# Side-chain changes in an antibody Fv against a Streptomyces ArsR family regulator

Target, an ArsR family transcriptional regulator from Streptomyces: MSARMEAATPAVRRAVRALFTEQPYRHLGTGEVLAYCQAHGATSCRLLVRQVLEALAASGLLERLGPDNGRVYRLIRAEDGR

Starting antibody Fv, numbered sequentially along each chain: VH: QVQLKESGPGLVAPSQSLSITCTVSGFSLTSYDVNWVRQPPGKGLEWLGMIWPSGLTFYNSALKSRLSISKDNSKSQVFLKMNSLHTDDTARYYCAREYRIPLDYWGQGTTLTVSS VL: DIQMTQSPASLSASVGETVTITCRASGNIYKSLAWYQQKQGKSPQLLVYYADKLQDGVPSRFSGSGSGTQYSLKINSLQPEDFGSYYCQHSLLSPWTFGGGTKLEIK

Predicted structure:
């Protein structure tokens, strides 16, 4: 990860978290998340968006579903996770 | 009380543009998605697109080049614009809301006829 | 894009019968599927969401099921007010497409 991407990561993480607060019940692909990040000036880099999504899934905030070329993510909520 | 109501021009000539307004009440456009769906006479439902609380839009792939969805949160209005109309666009046009539960409230729909 | 194949296209049944309508998705939709009823001349109404959750006010003779790519709507003890058209819709990835519909006629 370049130094420029590392500097942008906190802003992207904040934008992605805000998106899942707005859309807490929806399954979102990297494309929809990237569109949101672009519209909010956080990033135009698909790779950075994917890395942030994978990190949030690894930390337990998001559920990751599907194969590498068709991944979707959704917010893990207490009632959904049981 | 949740309500959605569509209004539009009724009759439009081919090649012209359409603008349909969905006026909502009983909920905020800053909290709910709004979807547009059409139904040609005697045919099935076709999803056209949607607008999120943030203003981000998504469209039916086949119609994307001709569609535009926007909104005015303060007026509780969502707008559907469609360019380059042809007779196949004759249909009843609905708006419907979504958040947790998909399309739980629909408007009554408004009919668009595209005819020379 | 995920395509929805709905069957049958039309169906006739008698009051009291049980009918099943099916939708097949071209890819896994992880139960992101809803069923709508549309009576003649009226707007669609939501029946079932997330594949198997019944919307408030919908009679318990309606039930949804399925996972992966295969989903069904079942109507037990068919009533005269159940005639009309039925549509499935997925909500996984844009575009959120509908199935082709099923016209249910009561004998």
């Amino acid at each position: 990860m370049s130094a420029r991407m590392e500097a942008a990561t906190p802003a992207v993480r904040r934008a992605v978290r805000a998106l899942f607060t707005e859309q807490p019940y929806r399954h979102l692909g990297t494309g929809e998340v990237l569109a949101y990040c672009q519209a909010h000036g956080a990033t135009s880099c698909r790779l950075l968006v994917r890395q942030v999504l994978e990190a949030l899934a690894a930390s337990g905030l998001l559920e990751r579903l599907g194969p590498d070329n068709g991944r979707v993510y959704r917010l893990i909520r207490a009632e959904d996770g049981r | 009380q949740v309500q959605l109501k569509e209004s539009g021009p009724g009759l439009v000539a081919p090649s012209q543009s359409l603008s349909i307004t969905c006026t909502v009440s009983g909920f905020s456009l800053t909290s709910y998605d709004v979807n547009w769906v059409r139904q040609p006479p005697g045919k099935g439902l076709e999803w056209l697109g949607m607008i999120w609380p943030s203003g981000l839009t998504f469209y039916n792939s086949a119609l994307k080049s001709r569609l535009s969805i926007s909104k005015d949160n303060s007026k509780s209005q969502v707008f559907l614009k469609m360019n380059s109309l042809h007779t196949d666009d004759t249909a009843r046009y609905y708006c419907a809301r979504e958040y947790r539960i998909p399309l739980d409230y629909w408007g009554q729909g408004t009919t668009l006829t595209v005819s020379s | 894009d995920i395509q929805m194949t709905q069957s049958p296209a039309s169906l006739s049944a008698s009051v009291g019968e049980t009918v099943t309508i099916t939708c097949r998705a071209s890819g896994n939709i992880y139960k992101s599927l809803a069923w709508y009823q549309q009576k003649q001349g009226k707007s669609p109404q939501l029946l079932v969401y997330y594949a198997d959750k019944l919307q408030d006010g919908v009679p318990s003779r309606f039930s949804g099921s399925g996972s992966g790519t295969q989903y069904s709507l079942k109507i037990n003890s068919l009533q005269p007010e159940d005639f009309g058209s039925y549509y499935c819709q997925h909500s996984l990835l844009s575009p959120w497409t509908f199935g082709g519909g099923t016209k249910l006629e009561i004998k």

All structures and outcomes here came from a structure prediction model, and none was tested in the laboratory.

## The heavy chain at the target's Tyr25 and Glu32

The starting Fv served as the template for the first step, which changed VH arginine 100 to tyrosine. The arginine, in CDR-H3, lay against the target's Tyr25. The change was predicted to be strongly deleterious. The model could no longer place the Fv reliably, which suggested that a rigid ring was a poor substitute for a flexible, positively charged chain.

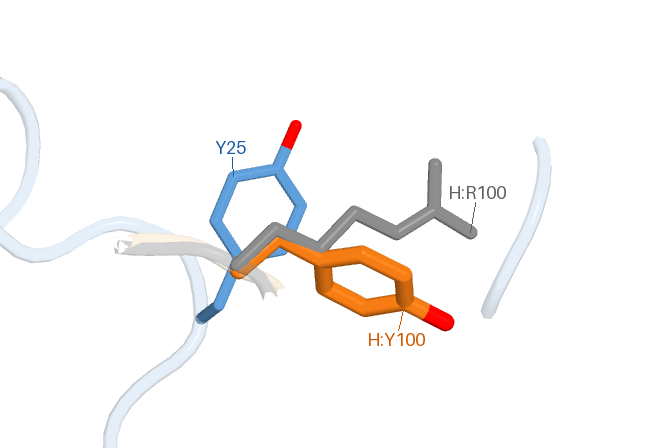
VH arginine 100 to tyrosine, overlaid on the template's pose near the target's Tyr25, with the old side chain gray, the new one orange and the target blue. Only one of the repeated predictions is pictured each time, with dashes for its possible hydrogen bonds; only those that persist from model to model count as bonds in the text.

Next came VH phenylalanine 58 to leucine, in CDR-H2, where the ring rested on the target's Glu32. Predicted affinity decreased sharply, and no dependable binding arrangement emerged. Leucine is also hydrophobic, so the ring's size or flat face may have been what mattered.

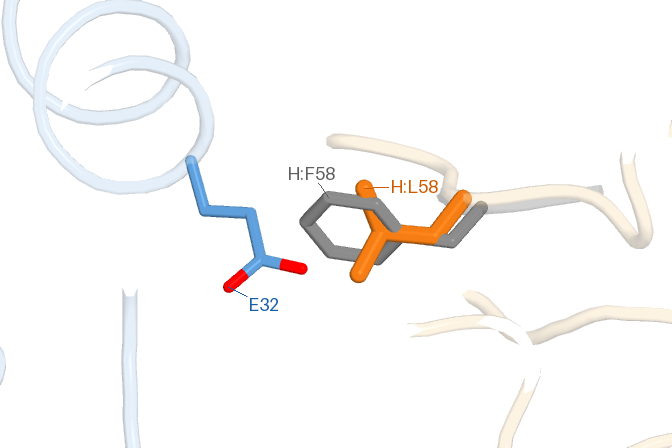
VH phenylalanine 58 to leucine, with the target's Glu32.

## Both chains around the target's Tyr25, Arg26 and His27

One step combined VL serine 32 to glutamate with VL leucine 93 to valine. The serine, in CDR-L1, hydrogen-bonded to the target's His27, and the leucine, in CDR-L3, touched the target's Val72. This variant was predicted to bind more weakly. VL Glu32 kept a hydrogen bond to His27, leaned against it and formed a salt bridge with the target's Arg82, whereas the shorter VL Val93 only grazed its neighbors. Looser packing may have outweighed the new ion pair, though neither change was tried alone.

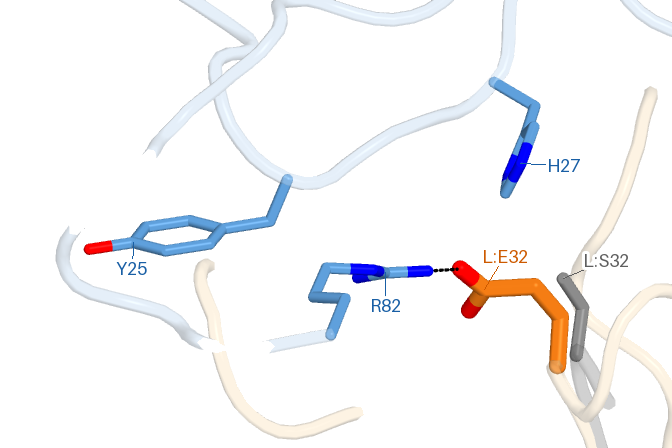
VL serine 32 to glutamate, with the target's Tyr25, His27 and Arg82.

VH methionine 50 to leucine was then paired with VH phenylalanine 58 to arginine. These CDR-H2 residues touched the target's Arg26 and Glu32, respectively. By the model, the variant was far less likely to bind, and its position on the target was uncertain. Arginine could in principle pair with Glu32, but removing the ring may again have been costly. The methionine's part could not be separated.

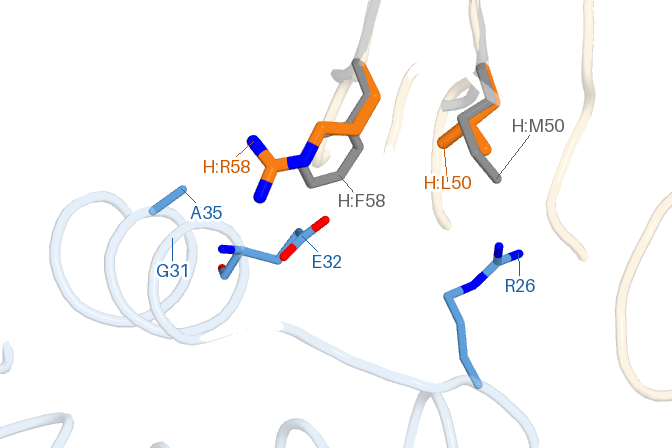
VH methionine 50 to leucine and phenylalanine 58 to arginine, overlaid on the template's pose near the target's Arg26, Glu32 and Ala35.

The following step changed VH arginine 100 to tryptophan, at the contact with the target's Tyr25. A large loss of affinity was predicted, with no trustworthy model of the complex. As with tyrosine, offering Tyr25 an aromatic partner did not appear to replace what arginine supplied.

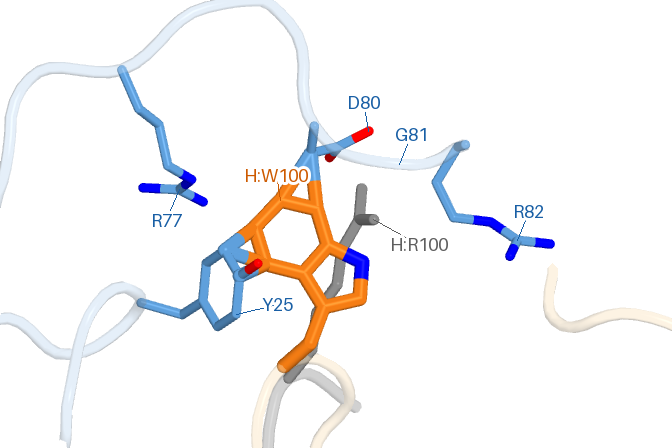
VH arginine 100 to tryptophan, with the target's Tyr25, Arg77, Asp80 and Arg82.

The same neighbor of Tyr25 was also changed from VH arginine 100 to valine. This was predicted to be highly deleterious and left the docking unresolved. Since valine is small, bulk alone could not explain the results here. All three replacements lacked a long, flexible chain and a positive charge, which can interact favorably with an aromatic ring.

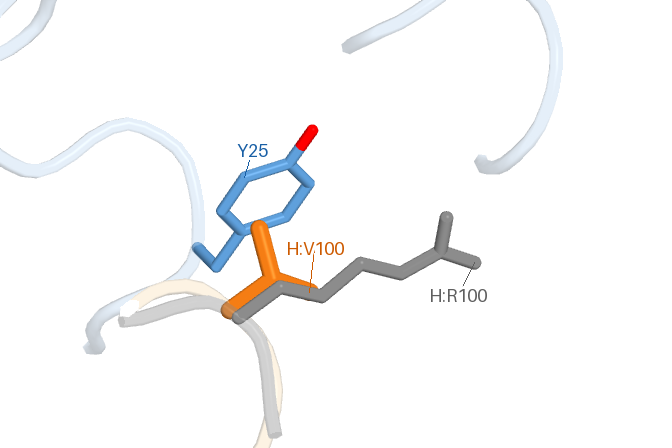
VH arginine 100 to valine, overlaid on the template's pose beside the target's Tyr25.

## The target's Glu22–Arg26 stretch and its strands

VH serine 54 to asparagine came together with VL tyrosine 30 to isoleucine. The serine, in CDR-H2, hydrogen-bonded to the target's Glu22 through both backbone and side chain. The tyrosine, in CDR-L1, lay on the target's Leu65 and hydrogen-bonded to the backbone of Gly66. Predicted affinity decreased. VH Asn54 kept only the side-chain bond, and VL Ile30 still reached Leu65 but had no hydroxyl for Gly66. VH Pro53 also left Glu22, while VL Leu92 gained the target's Val72. Losses on either chain could have been responsible.

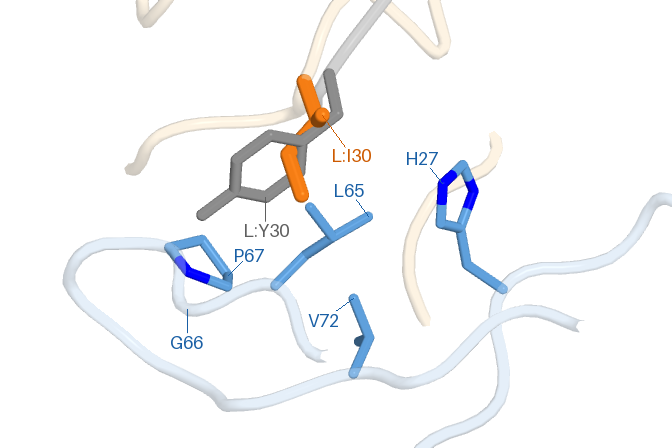
VL tyrosine 30 to isoleucine, with the target's Leu65, Gly66 and Val72.

In CDR-H3, VH tyrosine 99 to proline replaced a ring that covered the target's Pro24 and Tyr25. The Fv was predicted to bind much more weakly. Proline made no lasting contact, and VH Ser54 lost a hydrogen bond to the target's Glu22 while coming against Tyr36. The missing aromatic surface probably mattered, and proline's constrained backbone may also have distorted the loop.

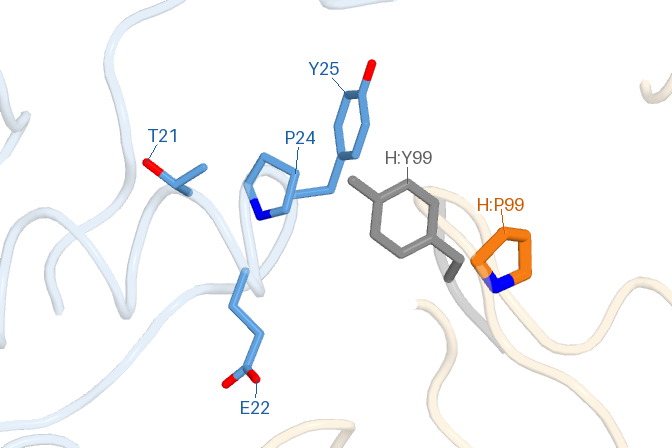
VH tyrosine 99 to proline, with the target's Glu22, Pro24 and Tyr25.

Another step joined VH glutamate 98 to arginine with VL leucine 93 to tryptophan. The glutamate, in CDR-H3, formed a salt bridge with the target's Arg26, and the leucine met the target's Val72. The pair was predicted to be severely deleterious, and the model found no convincing complex. Facing Arg26 with another positive charge was a likely cause, although the bulky tryptophan may have contributed.

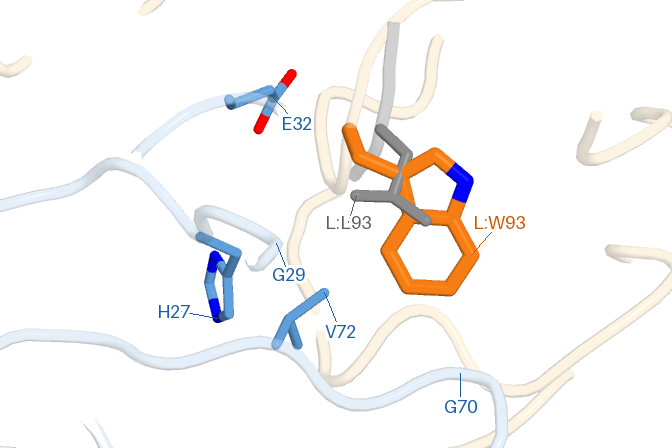
VL leucine 93 to tryptophan, with the target's His27, Glu32 and Val72.

## The target's helix at Tyr36 and its loop at His27

Still on the starting Fv, VH leucine 56 to valine was combined with VH arginine 100 to lysine. The leucine, in CDR-H2, sat on the target's helical Ala35 and Tyr36, and the arginine on Tyr25. Predicted affinity increased, and this variant became the template. Both new residues kept those partners. VH Trp52 and Ser54 now also reached Tyr36, and VH Phe58 reached Ala35, though VL Trp96 lost the target's Arg26. The shorter valine may have let CDR-H2 settle closer to the helix, while lysine preserved a flexible positive chain.

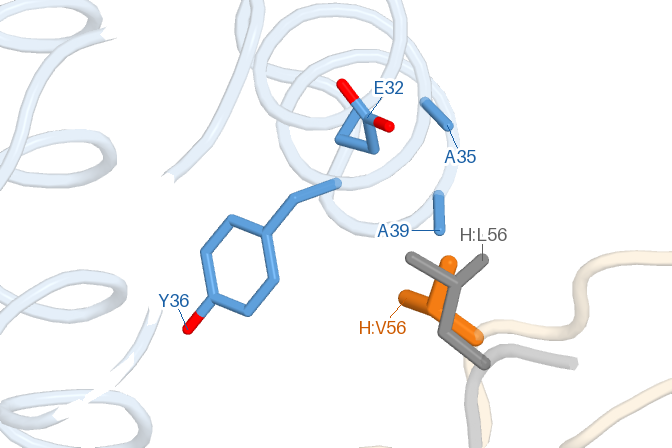
VH leucine 56 to valine, with the target's Glu32, Ala35, Tyr36 and Ala39.

The next changes were VH aspartate 33 to threonine and VL leucine 92 to isoleucine. The aspartate, in CDR-H1, had a hydrogen bond to the target's Gln23 and a salt bridge with Arg26. The leucine, in CDR-L3, touched the target's His27 and Val72. The pair was predicted to be beneficial, and both were carried into the template. VH Thr33 hydrogen-bonded to Arg26, VL Ile92 kept the leucine's partners, and VL Ser94 came against the target's Glu32. The aspartate's charge thus seemed dispensable, perhaps because VH Glu98 still paired with Arg26. The contacts did not reveal which change brought the gain.

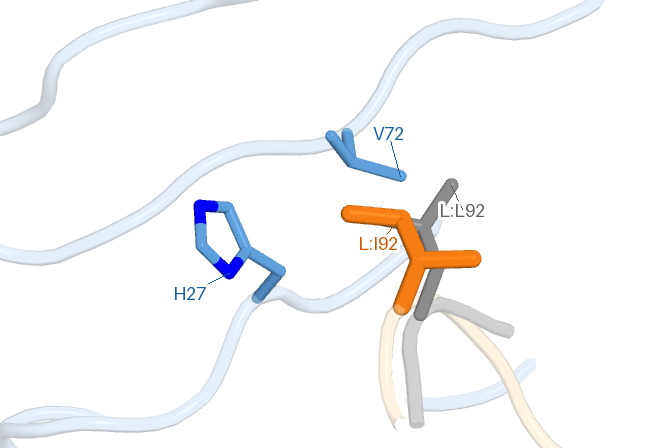
VL leucine 92 to isoleucine, with the target's His27 and Val72.

VH proline 53 to isoleucine was then tried with VL tyrosine 30 to tryptophan. The proline touched the target's Glu22, and the tyrosine engaged Leu65 and the Gly66 backbone. The result was predicted to be neutral, so the template stayed as it was. The new residues still met Glu22 and Leu65, but the Gly66 bond disappeared, as did the contact of VH Met50 with Arg26. VH Trp52 gained the target's Glu32, and VH Tyr99 hydrogen-bonded to the Glu22 backbone. Gains and losses may have canceled out.

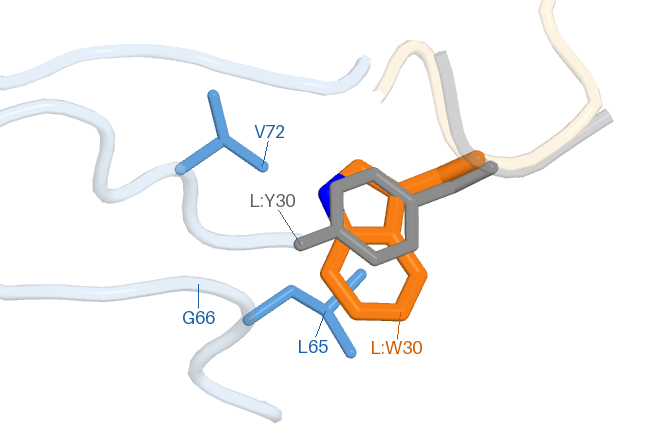
VL tyrosine 30 to tryptophan, with the target's Leu65, Gly66 and Val72.

A single change, VL serine 32 to glutamine, replaced the hydroxyl bonded to the target's His27. By the model, this Fv was more likely to bind, and it became the template. Glutamine lay against His27 without the hydrogen bond, and VH Trp52 gained contact with the target's Glu32. A longer, uncharged side chain probably filled the space better. Glutamate had similar reach in an earlier step, but it was charged and came with a second change.

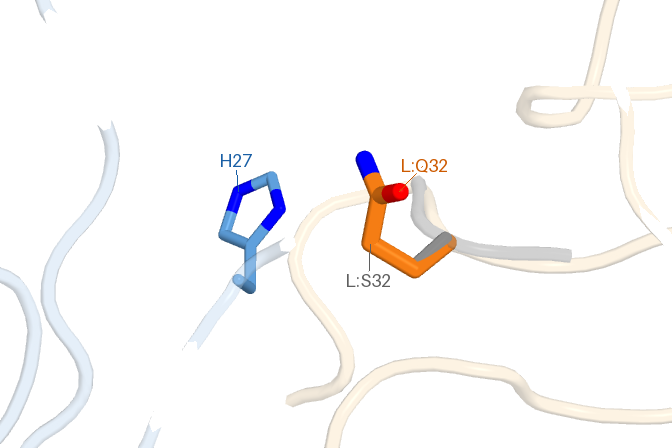
VL serine 32 to glutamine, with the target's His27.

## The CDR3 loops and CDR-H2

VH tyrosine 99 to threonine and VL leucine 93 to glycine removed side chains that rested on the target's Pro24 and Tyr25, and on its Val72, respectively. Together they were predicted to be deleterious. VH Thr99 held no persistent contact, and VL Gly93 instead formed a main-chain hydrogen bond with the backbone of the target's His27. VL Tyr30 picked up Val72, while VH Pro53 lost Glu22. The new contacts apparently did not make up for the lost packing, though the cost could not be divided between the changes.

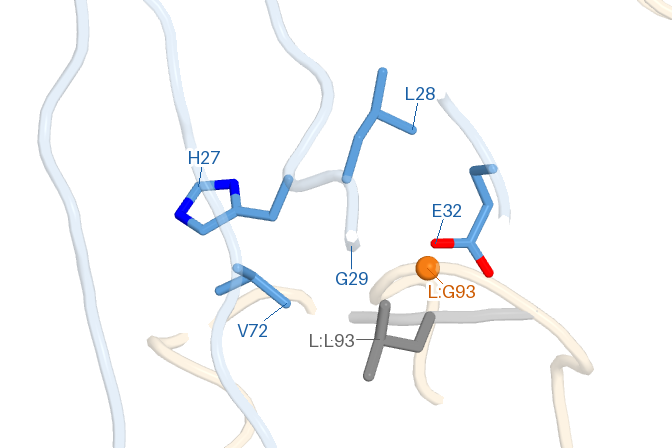
VL leucine 93 to glycine, with the target's His27, Gly29 and Val72.

At the contact with the target's Ala35 and Tyr36, the next change was VH valine 56 to lysine. Predicted affinity fell steeply, and the model could not settle on a placement. This largely nonpolar patch had accepted leucine and valine, and probably could not accommodate a long, charged side chain.

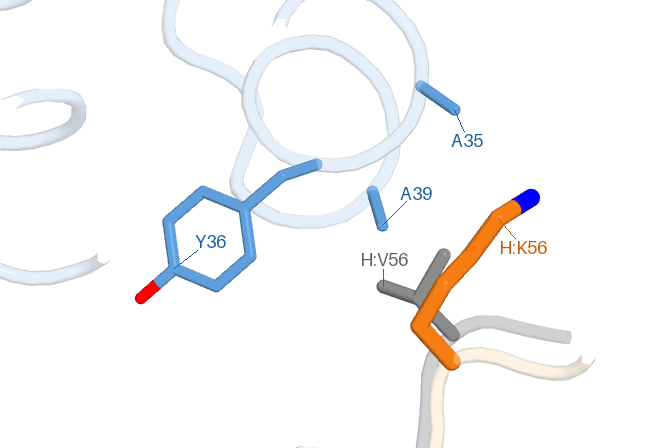
VH valine 56 to lysine, with the target's Ala35, Tyr36 and Ala39.

Changing VH lysine 100 to arginine restored the original neighbor of the target's Tyr25. Predicted affinity was essentially unchanged, and the template kept lysine. Arginine made the same contact, so either basic residue seemed to serve. This suggested that VH Val56 accounted for the earlier gain made alongside lysine.

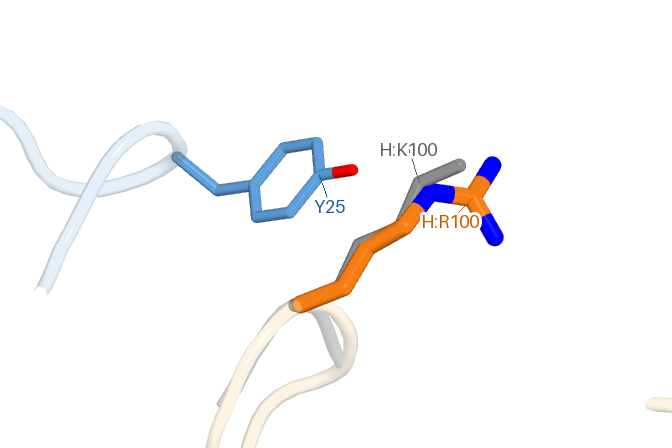
VH lysine 100 to arginine, with the target's Tyr25.

VH glutamate 98 to tryptophan removed the salt-bridge partner of the target's Arg26. The variant was predicted to bind far more weakly, with no reliable docked structure. Made alone, this change supported the idea that Arg26 needed an acidic partner here, although tryptophan's bulk may also have interfered.

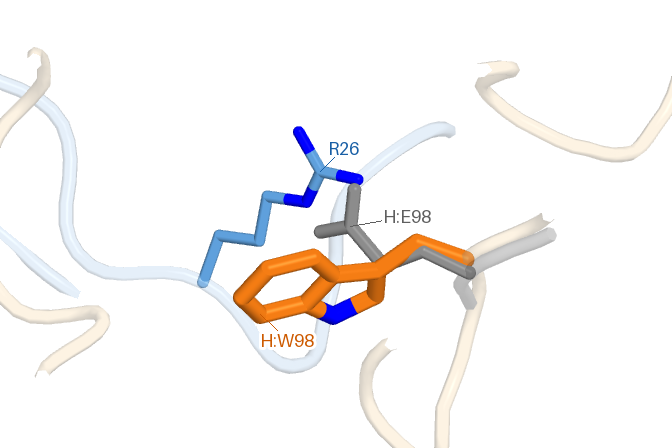
VH glutamate 98 to tryptophan, with the target's Arg26.

## The whole interface

The best design carried VH Thr33, Val56 and Lys100, with VL Gln32 and Ile92. It was predicted to bind much more tightly than the starting Fv, and its interface was modelled with confidence.

Final sequence: VH: QVQLKESGPGLVAPSQSLSITCTVSGFSLTSYTVNWVRQPPGKGLEWLGMIWPSGVTFYNSALKSRLSISKDNSKSQVFLKMNSLHTDDTARYYCAREYKIPLDYWGQGTTLTVSS VL: DIQMTQSPASLSASVGETVTITCRASGNIYKQLAWYQQKQGKSPQLLVYYADKLQDGVPSRFSGSGSGTQYSLKINSLQPEDFGSYYCQHSILSPWTFGGGTKLEIK

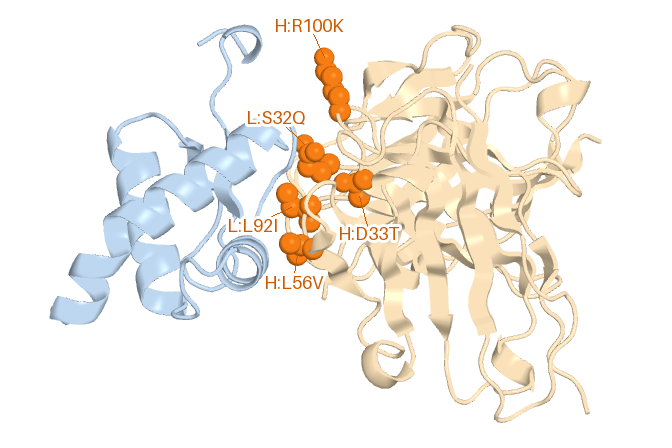
The final complex, with the target pale blue, the Fv pale orange and the side chains that differ from the start as orange spheres.

Against the target's Pro24–Arg26 loop, the predictions favored an acid at VH 98, an aromatic ring at VH 99 and a long basic residue at VH 100. A neutral threonine sufficed at VH 33. Along the target's Glu32–Tyr36 helix, they favored a compact hydrophobic residue at VH 56 and phenylalanine at VH 58. VH Trp52, which was never varied, spanned both regions, and VL Ser94 hydrogen-bonded to the target's Glu32 in the final model.

On the light chain, the predictions favored glutamine at VL 32 against the target's His27. With less certainty, since these positions were only changed in pairs, they favored an aromatic residue at VL 30 over Leu65, and isoleucine and leucine at VL 92 and 93 beside Val72.

The changes to avoid, by the model, were replacing the acid at VH 98, removing the rings at VH 58 or 99, placing aromatic or small nonpolar residues at VH 100, and putting lysine at VH 56.